Interviewer: The target is the photosynthetic reaction center cytochrome c subunit: MTTRFLVASLLVLFATGAISETPKENPKVTELLASIKGKENLPAGEVFKNVKLLKDVPAARLLRIMDMGYSRALGVDCDHCHVEDRWEADEKRPKLAAREMMNMTGQINDMLVKMQNIDNTEPAVNCTTCHRGYVKPALQMK

The starting nanobody, numbered sequentially like the target, is: DVQLVESGGGLVQPGGSLRLSCAASESIDVLAPMAWYRQGPGEQRELVAVITSNGVTRYADSVKGRFTISRDNAKNMVYLLMSNLRPEDTAVYYCNRVGGTPWGQGTQVTVSS

Computed backbone of the complex, before any changes:
């Protein structure tokens, strides 16, 4: 008297479309890169107006830093910080706050490389460290 | 998409000097701390020196006083000036942003009499 129970497991395959995880250049950045053709390697302060903390980097690099380092870290588009087509204007408070955050990030990294009692020999922070894709960093473990 | 090109390695006698260079791709944030690492034969890659965007530095104890890290943010270059080289400094040297991947090919430094 041996009863075999066959359990047929129904595997439901959900077809999920391929989602690209590769960083895709923001169309606005692509447009701006085209607008500076022939000036890509000039200092950003010579190509753009009112550049303060990034004035000495190549103009094309400034645009990529804005996209890859700042917009993505905060989960925002260019118009969070900028008046579009008046990129130099300082009338939006998030732009002014970003300059303050850039200085703070540099100072935190200066402090981190001097710490003696952390097992991590290369502690560092960037915008993603706190923001993680949101403008307002979390203050709780959720 | 991040390219790191290390150069300036070579064969040098004990007590000699070398200057390593690192050309990093323009996609690395200029505010990121940059570092030199080394990997000796059969060893793990180890930190040699770190430099922040503001020029604040830290060195491994084994190289302190002999090596100098520097950076040129406008050229996106990082340098390692190595003085008073010893046989134990023999390694492949790599640069990267702190916490970064992928790695470059590195540059071989060989200190031998």
């Amino acid at each position: 008297m041996t009863t075999r129970f066959l359990v047929a497991s129904l595997l439901v395959l959900f077809a999920t479309g391929a989602i690209s995880e590769t960083p895709k250049e923001n169309p606005k950045v692509t447009e701006l890169l085209a607008s500076i053709k022939g000036k890509e390697n000039l200092p950003a302060g010579e190509v753009f107006k009112n550049v303060k903390l990034l004035k000495d980097v190549p103009a094309a690099r400034l645009l990529r830093i804005m996209d890859m380092g700042y917009s993505r870290a905060l989960g925002v588009d260019c118009d969070h910080c900028h008046v579009e087509d008046r990129w130099e204007a300082d009338e939006k408070r998030p732009k002014l706050a970003a300059r303050e955050m850039m200085n703070m990030t540099g100072q935190i990294n200066d402090m981190l490389v001097k710490m003696q009692n952390i097992d991590n020999t290369e502690p560092a922070v960037n915008c993603t460290t706190c923001h993680r894709g949101y403008v307002k960093p979390a203050l709780q473990m959720k | 998409d991040v390219q790191l090109v290390e150069s300036g390695g070579g064969l040098v006698q004990p007590g000699g000097s070398l200057r390593l260079s690192c050309a990093a791709s323009e996609s690395i944030d200029v505010l990121a701390p940059m570092a030199w690492y080394r990997q000796g034969p059969g060893e793990q890659r180890e930190l040699v020196a770190v430099i922040t965007s503001n020029g604040v530095t830290r060195y491994a104890d084994s190289v302190k006083g002999r090596f100098t890290i520097s950076r040129d943010n406008a050229k996106n270059m990082v340098y390692l000036l190595m003085s008073n080289l010893r046989p134990e400094d023999t390694a492949v040297y790599y640069c990267n942003r702190v916490g970064g991947t992928p790695w470059g090919q590195g540059t071989q430094v060989t200190v031998s009499s």

Designer: All structures and binding effects here are computed predictions, not experimental findings.

Interviewer: In the nanobody, Asp29 grazes target Arg61 and Ile65, Val30 contacts Val57, and Asn54 hydrogen-bonds to Asp110. Would p.Asp29Trp/p.Val30Ser/p.Asn54Lys bind better or worse?

Designer: Far worse, by prediction, so the start remains the reference. Trp29 meets target Arg61, but Ser30 loses Val57 and Lys54 loses the hydrogen bond. Either loss could matter.

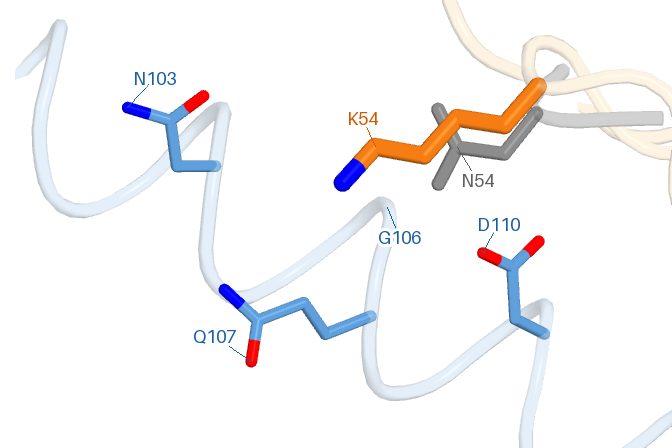
p.Asn54Lys near target Gly106 and Asp110, with old side chains gray, new ones orange and target residues blue. Only one of the repeated predictions is pictured each time, with dashes for its possible hydrogen bonds; the description keeps to bonds found in a majority of the models.

Interviewer: Glu26 and Ile28 make backbone hydrogen bonds to target Arg61, Glu26 also pairs with Arg64, and Thr101 has no steady partner. Should I expect p.Glu26Trp/p.Ile28Trp/p.Thr101Gly to change binding?

Designer: Yes, for the better in the model, making this the reference. Those polar contacts go, but Trp28 lies against target Met68. Covering that hydrophobic side chain may outweigh them.

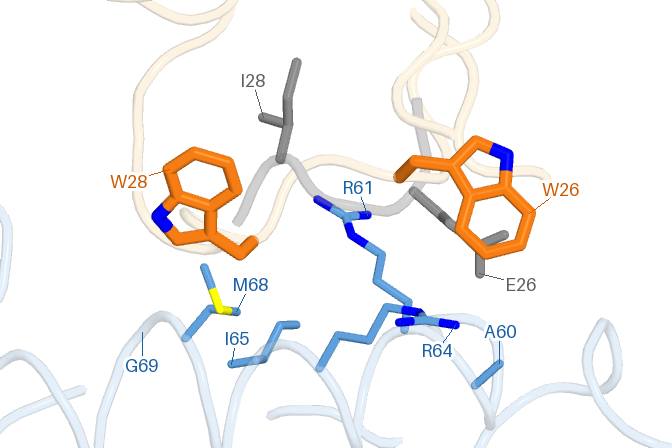
p.Ile28Trp and p.Glu26Trp near target Arg61, Arg64 and Met68.

Interviewer: Trp28 touches target Met68, Leu31 touches Met102, and Thr57 is free. How would p.Trp28Ser/p.Leu31Val/p.Thr57Asn fare?

Designer: Likely worse than the reference. Ser28 still reaches target Met68, while Val31 trades Met102 for Thr105, Asn109 and Asn126. The smaller side chains probably bury less surface.

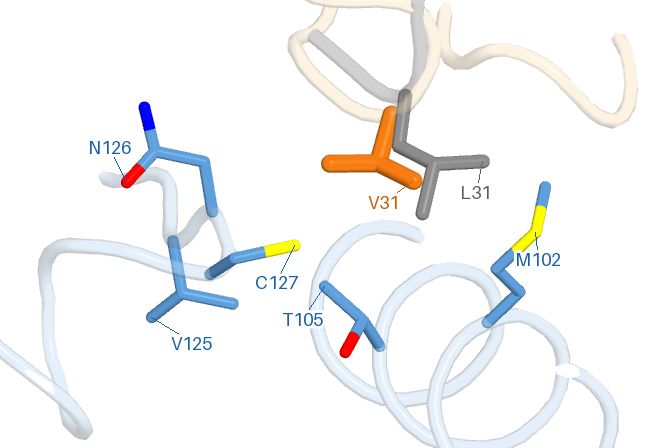
p.Leu31Val near target Met102, Thr105 and Asn126.

Interviewer: Trp26 brushes target Arg61 and Arg64, Pro33 meets Asn109 and Ala124, and Thr57 remains free. Is p.Trp26Tyr/p.Pro33Ser/p.Thr57Ser better or worse?

Designer: Worse, the prediction says. Tyr26 has no lasting contact, and Ser33 only skims target Asn109, perhaps leaving a gap beside Ala124.

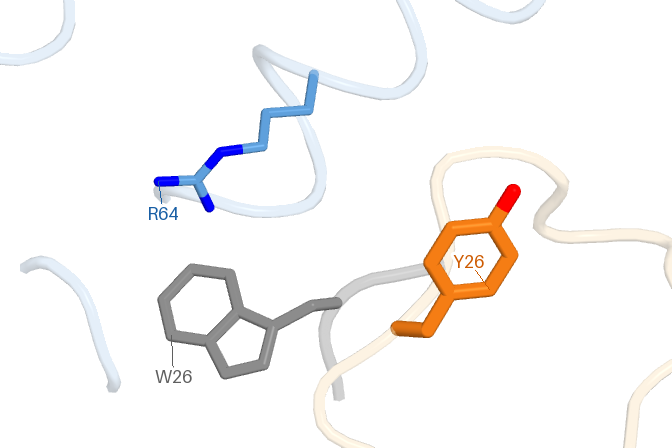
p.Trp26Tyr near target Arg64.

Interviewer: Val30 contacts target Val57 and Ile65, Leu31 Met102, Pro33 Asn109 and Ala124, and Val98 Glu122 and Ala124. Does p.Val30Pro/p.Leu31Phe/p.Pro33Val/p.Val98His leave binding intact?

Designer: It improves predicted binding and becomes the reference. Pro30 reaches target Leu54, Ile65 and Tyr70. Phe31 keeps Met102 while adding Thr105, Asn126 and a backbone hydrogen bond to Asn109. Val33 retains both partners and His98 keeps Glu122. Fuller hydrophobic packing is plausible, though no substitution is isolated.

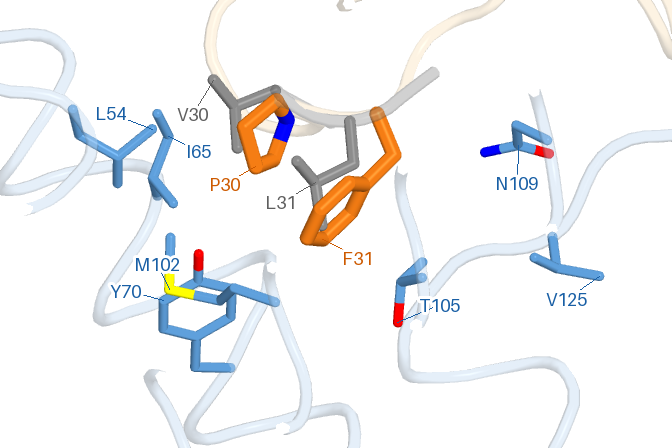
p.Leu31Phe and p.Val30Pro near target Leu54, Ile65, Tyr70 and Met102.

Interviewer: Trp28 rests on target Met68 and His98 on Glu122. Were the binder to carry p.Trp28Ile/p.His98Ile, how would it fare?

Designer: Likely far worse. Both contacts survive, but the binder's Asp29 and Phe31 lose hydrogen bonds to target Asn126 and Asn109. That suggests CDR1 settles differently.

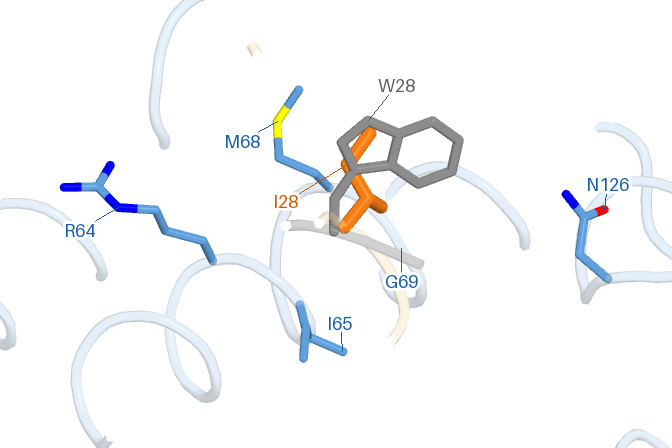
p.Trp28Ile near target Ile65, Met68 and Asn126.

Interviewer: Pro30 sits among target Leu54, Ile65 and Tyr70, and Arg58 grazes Val113. Would p.Pro30Phe/p.Arg58Asn bind better or worse?

Designer: Better, as modelled, and it becomes the reference. Phe30 spans target Leu54, Val57, Ile65 and Met102, a hydrophobic cluster that should suit its ring. Asn58 hydrogen-bonds to the backbone of Val113.

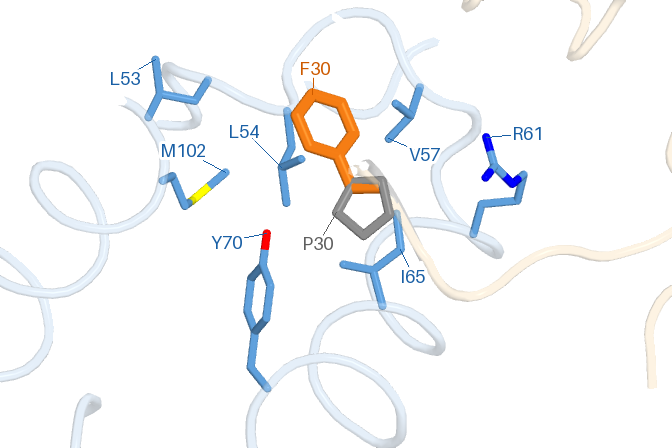
p.Pro30Phe near target Leu54, Val57, Ile65 and Met102.

Interviewer: Asn58 holds that bond, and Gly99's backbone bonds to target Glu122. Should p.Asn58Arg/p.Gly99Asp change binding?

Designer: Yes, for the worse in the prediction. Arg58 keeps its bond, but Asp99 does not, and the binder's His98 loses one to target Pro123. An acid beside Glu122 may be repelled.

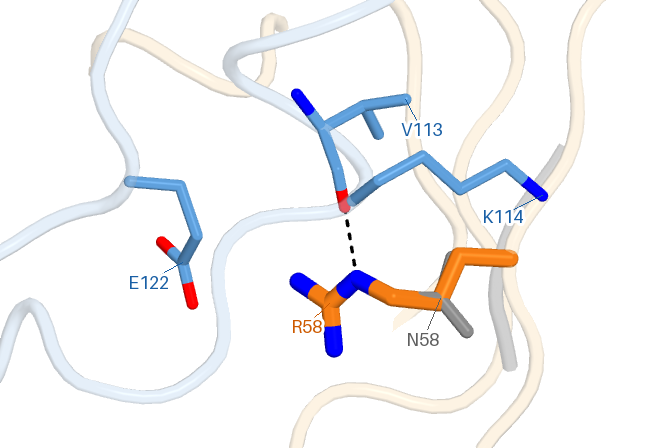
p.Asn58Arg near target Val113 and Lys114.

Interviewer: Phe30 occupies the hydrophobic cluster. Thr52 touches target Asn109 and Val113 and hydrogen-bonds to Asp110. How would p.Phe30Tyr/p.Thr52Leu fare?

Designer: Likely far worse, with no reliable binding arrangement emerging. Contacts therefore cannot explain it, though tyrosine could bury a hydroxyl and leucine cannot replace threonine's side-chain hydrogen bond.

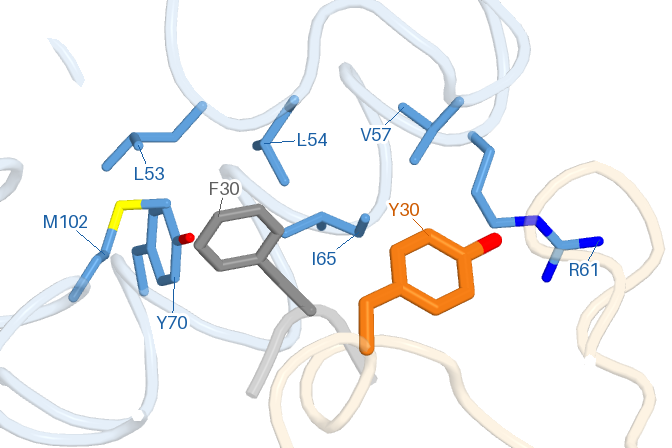
p.Phe30Tyr near target Leu54, Val57, Ile65 and Met102.

Interviewer: Asp29 hydrogen-bonds to target Asn126, and Gly100 skims Glu122. Is p.Asp29Gln/p.Gly100His better or worse?

Designer: Far worse, by prediction. His100 still only skims, while Gln29 loses the bond, perhaps through its extra length. The binder's Ser27 and His98 also lose bonds to target Arg61 and Pro123.

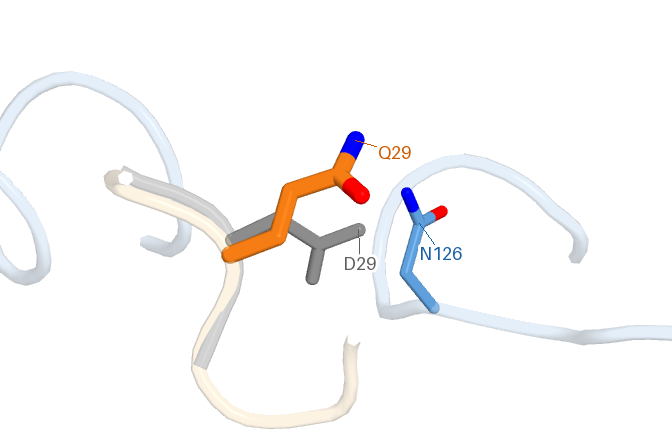
p.Asp29Gln near target Asn126.

Interviewer: Trp28 covers target Met68, Phe31 meets Met102, Thr105, Gly106 and Asn109, and His98 engages Glu122 and Pro123. Does p.Trp28Ile/p.Phe31Leu/p.His98Leu leave binding intact?

Designer: No, predicted binding falls sharply. Ile28 keeps target Met68, but hydrogen bonds from binder positions 29, 31 and 98 disappear. Aliphatic replacements seem to preserve contact without the polar fit.

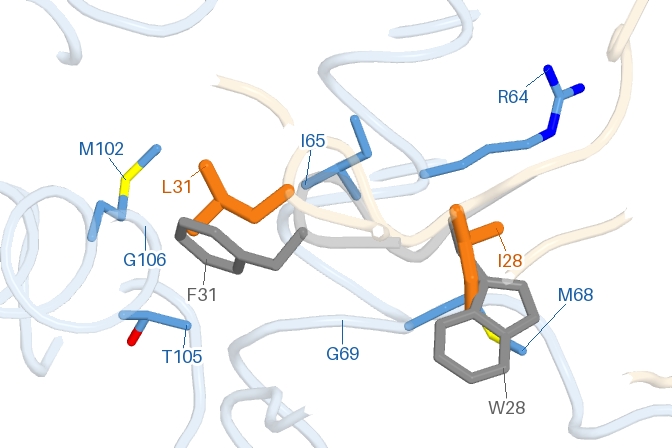
p.Phe31Leu and p.Trp28Ile near target Met68, Met102 and Thr105.

Interviewer: Asp29 bonds to target Asn126, and Thr52 to Asp110. How would p.Asp29Glu/p.Thr52Asp fare?

Designer: Likely far worse, and the model cannot place the binder confidently. Asp52 would face the like charge of target Asp110, and Glu29 may overreach, but both explanations are conjecture.

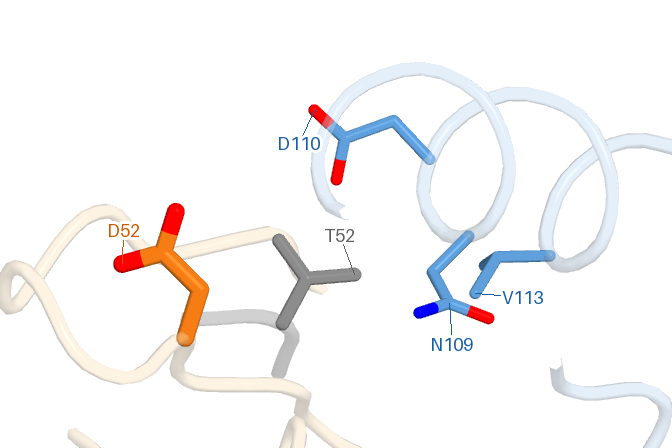
p.Thr52Asp near target Asn109, Asp110 and Val113.

Interviewer: Phe30 fills the cluster, Val56 touches target Asp110, and His98 engages Glu122 and Pro123. Would p.Phe30Arg/p.Val56Ile/p.His98Arg bind better or worse?

Designer: Far worse, as computed, with no dependable contacts to inspect. Putting arginine's charge among hydrophobic residues is one plausible cost.

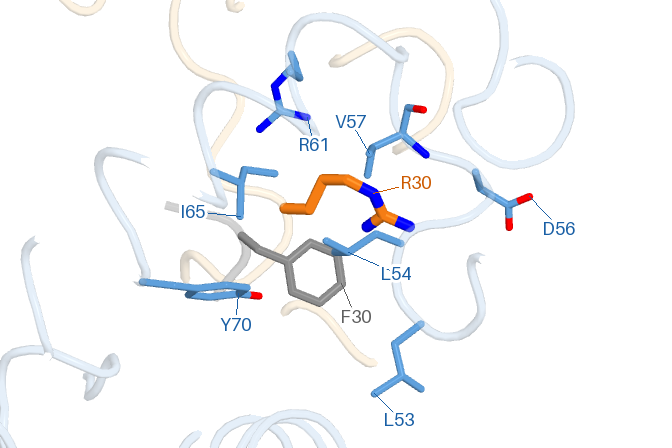
p.Phe30Arg, overlaid on the reference pose, near target Leu54, Val57 and Ile65.

Interviewer: Phe30 and Phe31 share target Met102, and Asn54 bonds to Asp110. Should p.Phe30Gln/p.Phe31Met/p.Asn54His change binding?

Designer: Yes, much for the worse in the model. His54 preserves the bond, but neither Gln30 nor Met31 reaches target Met102, pointing toward lost aromatic packing.

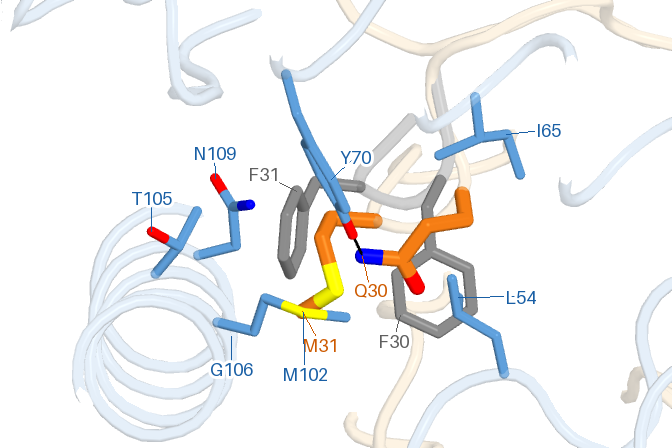
p.Phe31Met and p.Phe30Gln near target Ile65, Met102 and Thr105.

Interviewer: Trp26 now has no steady partner, Trp28 covers target Met68, and both phenylalanines meet Met102. How would restoring the starting residues with p.Trp26Glu/p.Trp28Ile/p.Phe30Val/p.Phe31Leu fare?

Designer: Likely far worse. The bonds to target Arg61 and salt bridge to Arg64 return, but contacts with Leu54, Met68, Thr105 and Asn126 go. The regained polar interactions apparently cannot compensate.

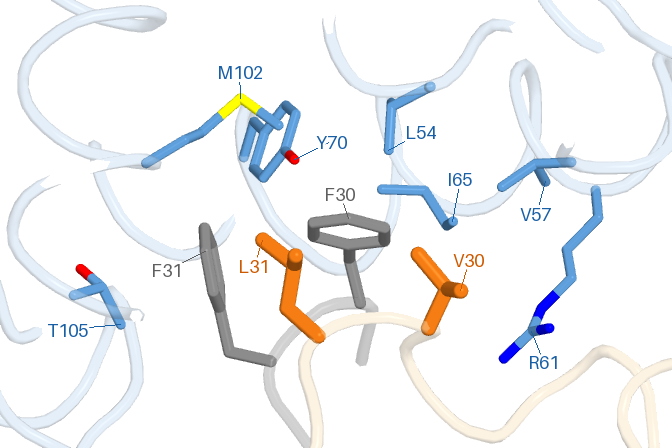
p.Phe30Val and p.Phe31Leu near target Leu54, Val57, Met102 and Thr105.

Interviewer: Trp28 lies on target Met68, and Gly99 bonds to Glu122. Is p.Trp28Met/p.Gly99Tyr better or worse?

Designer: Far worse, the prediction says. Met28 keeps its contact. Tyr99 loses the bond and meets target Ala124, which the binder's Val33 gives up, so crowding may contribute.

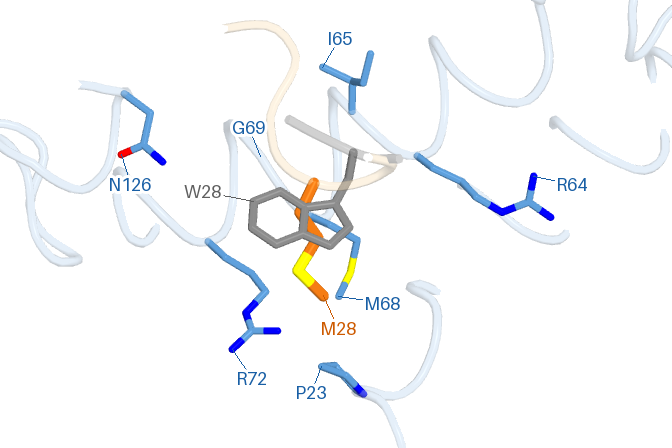
p.Trp28Met near target Ile65 and Met68.

Interviewer: Val33 contacts target Asn109 and Ala124, Val56 touches Asp110, and Gly99 bonds to Glu122. Does p.Val33Ile/p.Val56Pro/p.Gly99Lys leave binding intact?

Designer: No, predicted binding is far worse, and the placement is uncertain. Added bulk or a proline-distorted CDR2 could be responsible, but no contacts are available to decide.

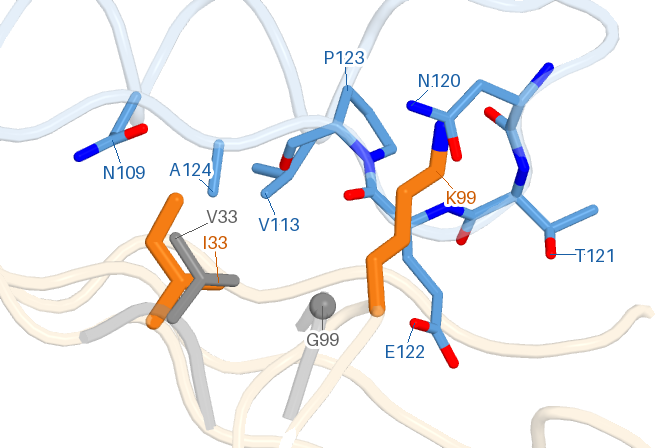
p.Val33Ile and p.Gly99Lys, overlaid on the reference pose, near target Asn109, Glu122 and Ala124.

Interviewer: Which design comes out best?

Designer: The one carrying p.Glu26Trp/p.Ile28Trp/p.Val30Phe/p.Leu31Phe/p.Pro33Val/p.Arg58Asn/p.Val98His/p.Thr101Gly, accumulated over steps two, five and seven. It is predicted to bind far better than the start, with a confidently modelled interface.

Its sequence is: DVQLVESGGGLVQPGGSLRLSCAASWSWDFFAVMAWYRQGPGEQRELVAVITSNGVTNYADSVKGRFTISRDNAKNMVYLLMSNLRPEDTAVYYCNRHGGGPWGQGTQVTVSS

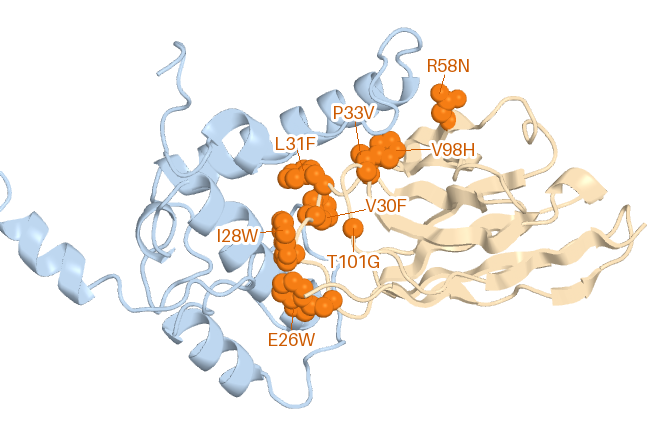
The final complex, target pale blue and binder pale orange, with side chains differing from the start as orange spheres.

Interviewer: What does this target want from a binder?

Designer: The predictions favor an aromatic CDR1: Trp28 over target Met68, Phe30 among Leu54, Val57, Ile65 and Met102, and Phe31 against Met102, Thr105 and Gly106. Compact Val33 fits beside target Asn109 and Ala124.

Around that packing, they favor short hydrogen-bonding side chains: Asp29 for target Asn126, Thr52 and Asn54 for Asp110, and Asn58 for the Val113 backbone, although arginine also makes that bond. Framework Tyr37, together with His98 and Gly99 in CDR3, holds target Glu122 and Pro123.

They disfavor shrinking the aromatics, putting polar groups at binder position 30, lengthening Asp29, replacing Thr52 or His98, and adding a side chain at 99. Because every step combines substitutions, each single-position preference remains an inference.